The target is the DUF3168 domain-containing protein from Mycetocola reblochoni.

Target sequence: MVNVEAALVQYLNGTGVVQAFTDVPADRPAQFVTVERTGGALSSVVRDQVSLAVQVWGGTRYEASELALTVRDTITRSVFNIPGFARVRVEGLYNFPDPDSKQARYQLTVEVIARADY

Starting nanobody (VHH), numbered sequentially along the chain: DVQLVESGGGLVQAGGSLRVSCAASGRTSSINAMGWFRQAPGKEREFVAAIAWKVGITYYADSVKGRFTISRDSAKNTVYLQMNSLKPEDTAVYYCAATSGPMLLLRRSEDYVDYWGQGTQVTVSS

Predicted structure:
């Protein structure tokens, strides 16, 4: 069974497009992405349906919005590059500033269907 | 030890097109992205375009979107910049750049460039 959260982080880092993490790092890079599983269900013995929040952090709101478009394109290509990913859809993209730091951030809502292979 | 060699610069009339190339040699397996910067006389060097080497994802400066196209030939370790609808303000020395870091940081600062070419002059006459 594929750990979809970890697989997407590894994929994003491996592309060289952007740096990705599962948690916000203590020393925040100027630009980065976080990936968090927000839900999902095993929809059949062979299908694992996973919901992800992908947050794109940048310096300015314009920068974060532009990064989010590039990151969305990169995530959409993951279906061709991550073994076990059967379908990837980016269901939303919206402004989602960090309430504590006020740092600019956009959120992508991502749905993945992965093979359960059981 | 990566060496970058640009070629294809020259003089072209406004509205014309020109293609510049950059061949990478040496220990190129560590390169995550390649791209182009340019420096006009009396100005700071500015980001133009980049391509993520493994996946072919591209990013462009706003001033060149729709006019310039970056591409790669993986077999030749070469990146190209096709420049169409050229304007006199595109006149600059064009530098090939490569990084082992994230591609999107190149748009933020040239400080993230690990390797530079020597540059090739592009002159657009009115």

All structures and binding effects described here come from calculation rather than experiment.

## Round 1: Positions 31, 54, 101 and 103

The binder's isoleucine 31 went to threonine, lysine 54 to serine, glycine 101 to glutamine and methionine 103 to phenylalanine. Predicted binding was far weaker, so the starting design remained the incumbent.

No reliable pose emerged. Of the replaced residues, only Met103 in CDR3 had been closely engaged, lying against target Val17 and hydrogen bonding, backbone to backbone, with target Gly16 and Val17. A rigid ring may fit poorly there, but its effect was not isolated.

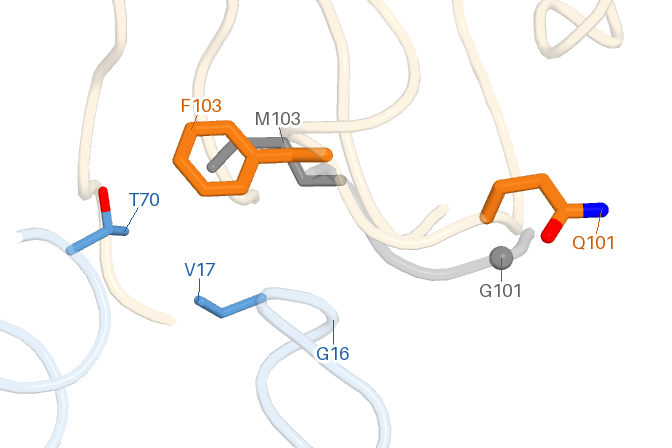
Methionine 103 to phenylalanine and glycine 101 to glutamine near target Gly16, Val17 and Thr70, with old side chains gray, new ones orange and target residues blue. Throughout, dashed lines are the polar contacts of just the one model drawn; the description keeps to bonds found in a majority of the models.

## Round 2: Position 108

Mutating arginine 108 to threonine left predicted binding essentially unchanged, and the incumbent stayed.

Arg108 had rested on target Ala30 and formed a salt bridge with target Glu63, whereas threonine hydrogen bonded to target Gln31. Either the exchange was roughly even or neither arrangement contributed much.

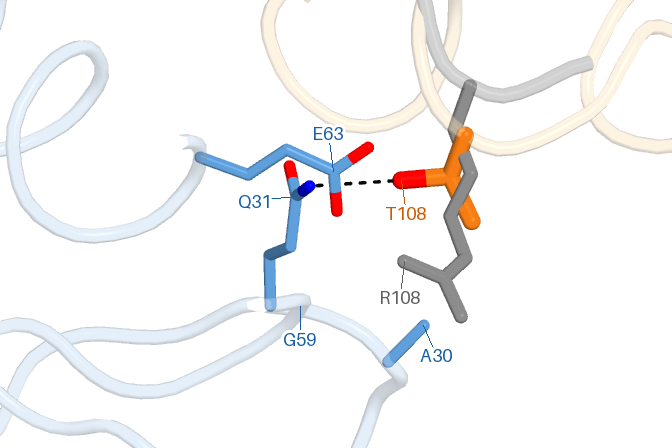
Arginine 108 to threonine beside target Ala30, Gln31 and Glu63.

## Round 3: Positions 57, 101, 103 and 104

This round combined isoleucine 57 to serine, glycine 101 to valine, methionine 103 to glutamate and leucine 104 to threonine. The calculation strongly disfavored the set, which was dropped.

In the incumbent, Ile57 covered target Val17, Asp73 and Arg77, while Leu104 nestled among target Val17, Val18, Leu67 and Thr70. With Met103, they gave Val17 hydrophobic surroundings. Making all three polar could explain why the variant had no dependable placement.

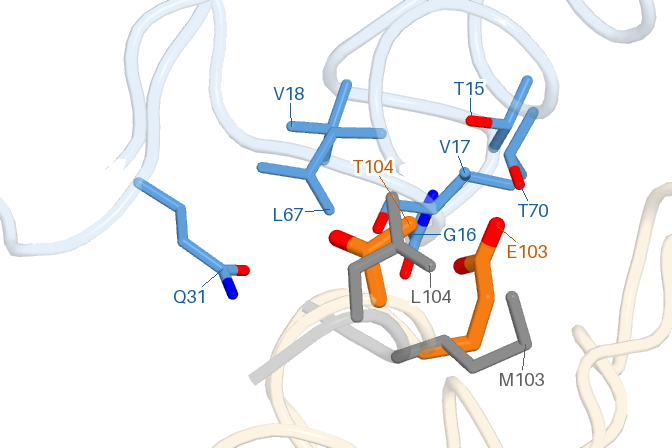
Leucine 104 to threonine and methionine 103 to glutamate, overlaid on the earlier pose near target Val17, Val18, Leu67 and Thr70.

## Round 4: Positions 57 and 101

Isoleucine 57 to glycine was paired with glycine 101 to serine. The predicted effect was strongly negative, and neither was kept.

The complex could not be modelled with confidence. Glycine removed the side chain that had reached target Val17, Asp73 and Arg77, a plausible cause. Binder Gly101 had only grazed target Gly16, though the serine may also have mattered.

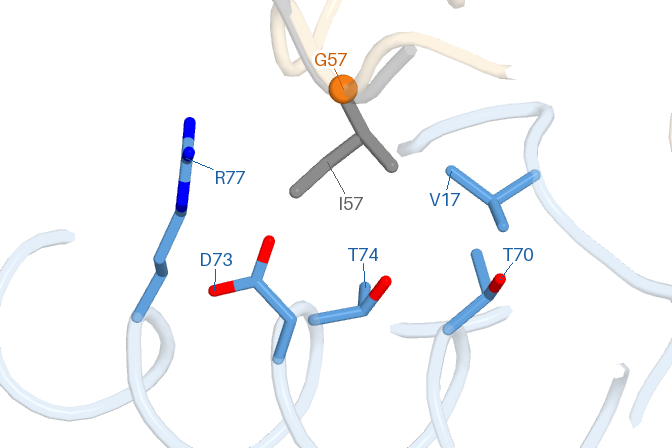
Isoleucine 57 to glycine, overlaid on the earlier pose near target Val17, Asp73, Thr74 and Arg77.

## Round 5: Position 107

Changing arginine 107 to proline gave a much poorer predicted binder, leaving the incumbent in place.

Arg107 had only brushed target Gln31, Tyr62 and Glu63, so its contacts hardly explain why no convincing pose remained. Proline restricts the backbone and lacks an amide hydrogen, and it may have distorted CDR3.

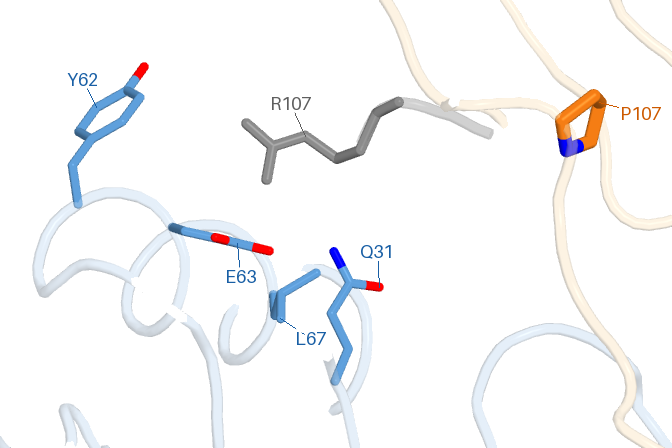
Arginine 107 to proline, overlaid on the earlier pose near target Gln31, Tyr62 and Glu63.

## Round 6: Positions 103 and 105

Methionine 103 to asparagine came with leucine 105 to methionine. The pair was expected to hurt considerably and was discarded.

Met103 had leaned on target Val17, and Leu105 on target Gln31, but the variant's placement was uncertain. Short, polar asparagine seems a poor partner for valine, although the mutation at 105 could share the blame.

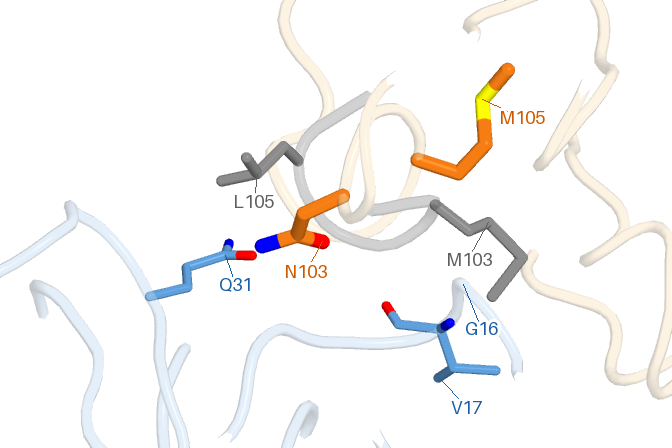
Methionine 103 to asparagine and leucine 105 to methionine, overlaid on the earlier pose near target Gly16, Val17 and Gln31.

## Round 7: Positions 56, 101, 108 and 111

The mutations were glycine 56 to tyrosine, glycine 101 to arginine, arginine 108 to asparagine and aspartate 111 to serine. Predicted binding was stronger, and this variant became the incumbent.

Where Gly56 had scarcely reached target Arg77, Tyr56 made a backbone hydrogen bond to it. Binder Val55 gave up its own bond to that arginine and packed against it instead. Asn108 traded the contacts with target Ala30 and Glu63 for a hydrogen bond to target Gln31. Arg101 merely skimmed target Gly16, and position 111 still had no steady contact.

Elsewhere, binder Leu104 gained a backbone hydrogen bond to target Gln31, and binder Asp62 settled against target Tyr62. A better fit around Arg77 and Gln31 is plausible, but no single mutation can take the credit.

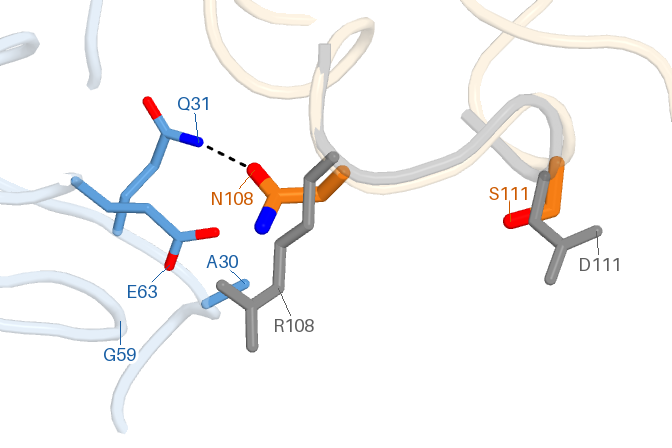
Arginine 108 to asparagine and aspartate 111 to serine, with target Ala30, Gln31 and Glu63.

## Round 8: Positions 31 and 110

The binder's isoleucine 31 went to threonine and glutamate 110 to aspartate. The calculation favored the pair, and both were carried forward.

Neither position held a steady target contact before or after. Binder Arg107 lost the packing it had in the incumbent against target Glu63 and Leu67. The contacts do not explain this gain.

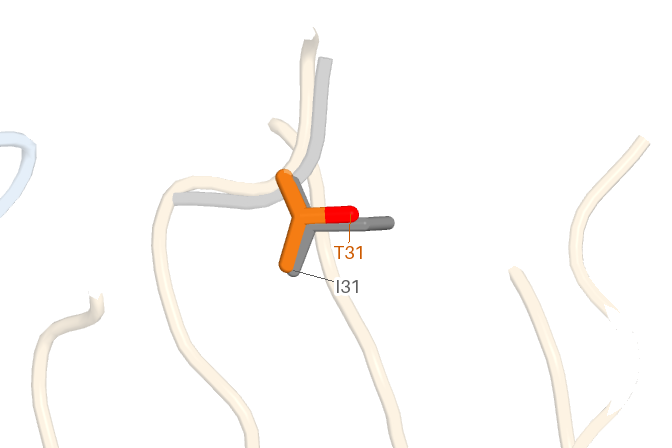
Isoleucine 31 to threonine in the binder, with no target residue close enough to draw.

## Round 9: Position 107

Arginine 107 to serine had a positive predicted effect and joined the incumbent.

The arginine had no stable contact by now, and serine only grazed target Gln31. Elsewhere, binder Tyr59 gained packing on target Thr70, Pro102 reached target Gln19, and Leu105 formed a backbone hydrogen bond to target Gln31. Binder Val55 lost its packing on target Arg77, and Asn108 its bond to target Gln31.

The benefit therefore looked indirect. A small residue may have let the loop settle without the backbone constraint that proline imposed in round 5.

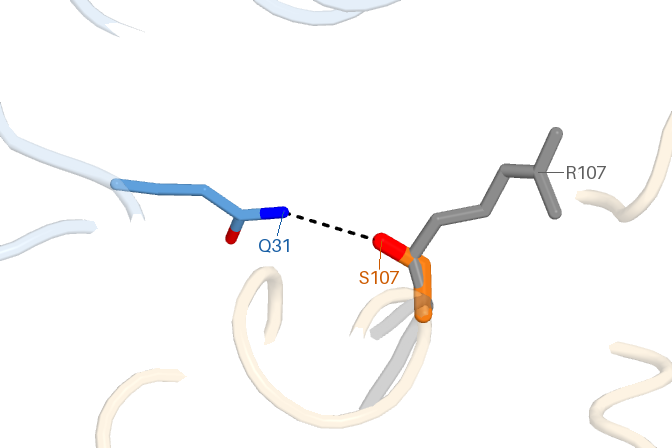
Arginine 107 to serine beside target Gln31.

## Round 10: Positions 54, 56, 58 and 105

This variant carried lysine 54 to glutamine, tyrosine 56 to glutamine, threonine 58 to proline and leucine 105 to proline. It was a far poorer predicted binder and was set aside.

No trustworthy pose was found. Lys54 and Thr58 had been marginal contacts, but Tyr56 had bonded to target Arg77, and Leu105 had both packed against and bonded to target Gln31. Prolines in CDR2 and CDR3 could have disturbed both contact loops at once.

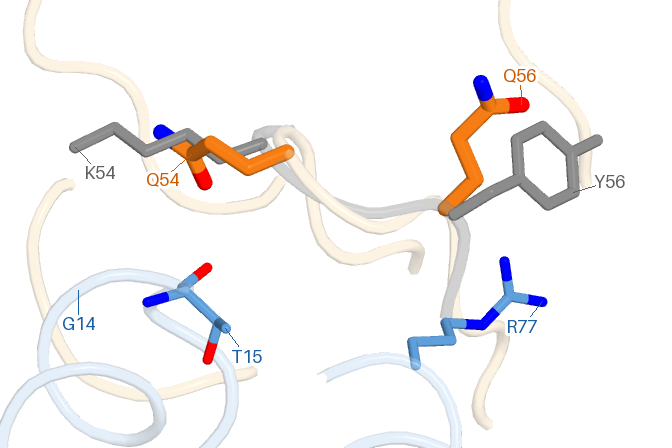
Lysine 54 to glutamine and tyrosine 56 to glutamine, overlaid on the earlier pose near target Gly14, Thr15 and Arg77.

## Round 11: Positions 56 and 112

With tyrosine 56 to glutamine and tyrosine 112 to glutamine, predicted binding was much weaker. The incumbent held.

Gln56 kept only a faint contact with target Arg77 in place of the backbone hydrogen bond, and binder Ile57 came off target Thr74. Position 112 lost its light touch on target Ala30. The ring at 56 may have helped position CDR2, but a structural role for Tyr112 could not be excluded.

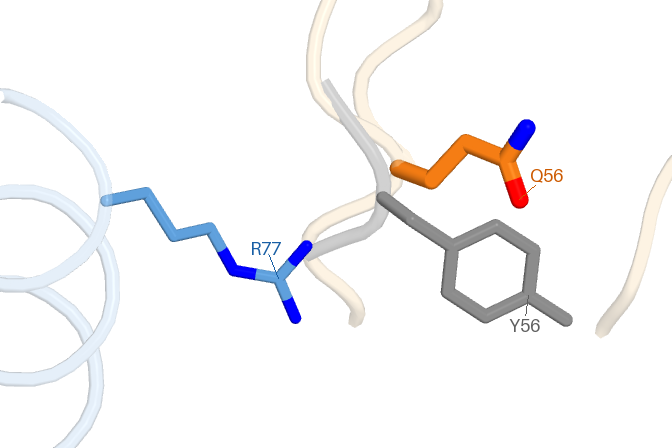
Tyrosine 56 to glutamine beside target Arg77.

## Round 12: Positions 59, 102, 104 and 105

Tyrosine 59 to proline, proline 102 to isoleucine, leucine 104 to glutamate and leucine 105 to proline were tried together. They were heavily disfavored by the calculation and were not kept.

All four original residues had been at the interface, including Tyr59 against target Glu66, Leu67 and Thr70, and Pro102 against target Val18 and Gln19. The variant could not be placed reliably. Burying a charge in Leu104's largely hydrophobic site was probably costly, as the new prolines may have been.

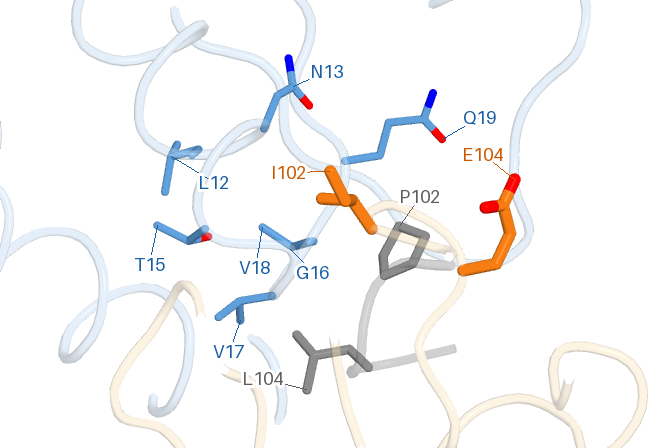
Leucine 104 to glutamate and proline 102 to isoleucine, overlaid on the earlier pose near target Gly16, Val17, Val18 and Gln19.

## Round 13: Positions 58 and 104

Threonine 58 to glutamate plus leucine 104 to histidine was expected to hurt badly, so the incumbent stood.

His104 preserved the backbone pairing with target Val17 and lay against target Val18, Gln31 and Leu67, but lacked leucine's packing on Val17 and Thr70. Position 58 lost its slight contact with Thr70. Binder Tyr59 also lost packing on target Glu66, Pro102 left target Gln19, and Leu105 lost its bond to target Gln31.

New packing by binder Lys54 on target Thr15 and Val55 on target Arg77 evidently did not compensate. A flat, polar ring may fill the leucine site poorly, though Glu58 could have contributed.

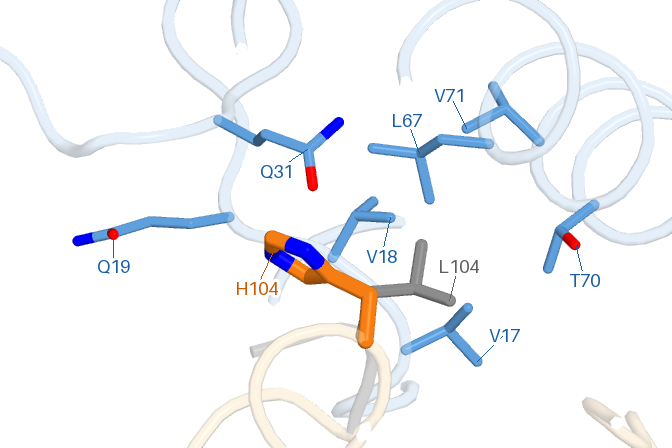
Leucine 104 to histidine among target Val17, Val18, Gln31, Leu67 and Thr70.

## Round 14: Positions 55, 101, 104 and 107

Valine 55 went to methionine, arginine 101 to lysine, leucine 104 to methionine and serine 107 to leucine. The predicted effect was large and negative, and none was retained.

Several contacts were nevertheless added. Met55 extended beyond target Thr15 to Tyr11, Arg77 and Asn81, Leu107 reached target Glu63, and Met104 kept leucine's partners while adding a backbone hydrogen bond to target Gln31. Position 101 stayed peripheral.

However, binder Ile57 lost target Asp73 and Thr74, and Tyr59 lost target Thr70 while gaining a hydrogen bond to target Glu66. The longer side chains may have levered CDR2 away from the target helix.

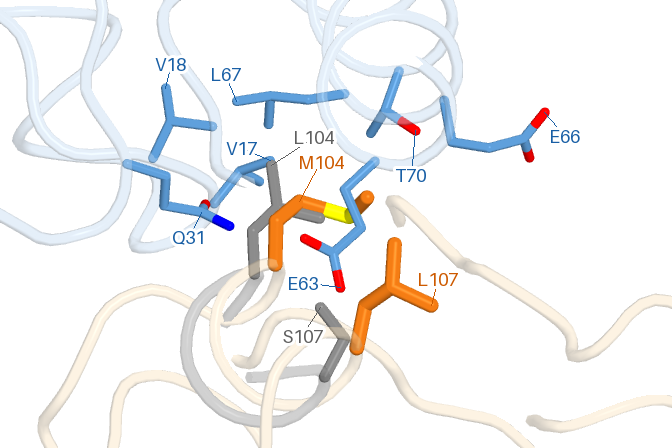
Leucine 104 to methionine and serine 107 to leucine near target Val17, Gln31, Glu63 and Leu67.

## Round 15: Positions 59 and 104

Combining tyrosine 59 to arginine with leucine 104 to valine made predicted binding far weaker, and the incumbent was unchanged.

No credible pose remained. Both original residues had rested on target Leu67 and Thr70. Valine may be too short to reach them, and arginine may substitute poorly for an aromatic face, but the two effects were not separated.

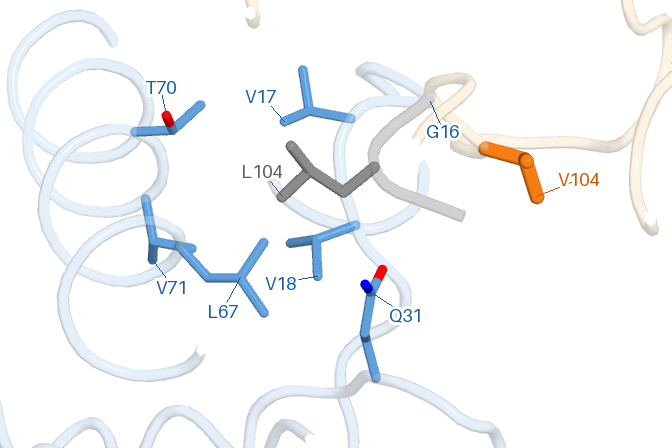
Leucine 104 to valine, overlaid on the earlier pose near target Val17, Val18, Leu67 and Thr70.

## The resulting design and its lessons

The best design came from round 9 and was a far better predicted binder than the start. Its new residues were Thr31, Tyr56, Arg101, Ser107, Asn108, Asp110 and Ser111.

Final sequence: DVQLVESGGGLVQAGGSLRVSCAASGRTSSTNAMGWFRQAPGKEREFVAAIAWKVYITYYADSVKGRFTISRDSAKNTVYLQMNSLKPEDTAVYYCAATSRPMLLLSNSDSYVDYWGQGTQVTVSS

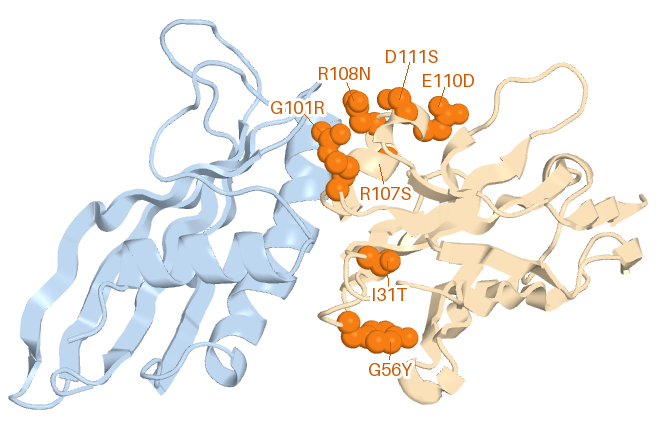
The whole final complex, with the target pale blue, the binder pale orange and side chains that differ from the start as orange spheres.

The predictions favor a hydrophobic CDR3 segment, Pro102 through Leu105, that pairs its backbone with target Gly16 and Val17 and also engages target Val18, Gln19 and Gln31. Leucine appears well suited to position 104, where it bridges that target loop and the helix bearing Leu67 and Thr70. Every variant replacing Met103 or Leu104 fared much worse, although each carried other mutations.

In CDR2, they favor a branched hydrophobic residue at 57 against target Val17, Asp73, Thr74 and Arg77, tyrosine at 59 along the helix, and tyrosine at 56 beside target Arg77. Binder Asn32 and Val55 touched target Gly16 and Thr15, respectively. In the framework, Asp62 hydrogen bonded to target Tyr62 and Lys65 formed a salt bridge with target Glu66, but neither was varied.

At the edge, the calculations prefer serine to arginine or proline at binder position 107 and do not require a salt bridge from 108. They argue against polar replacements in the hydrophobic center, new prolines in the contact loops, and added bulk that gains contacts at the expense of the packing by binder Ile57 and Tyr59.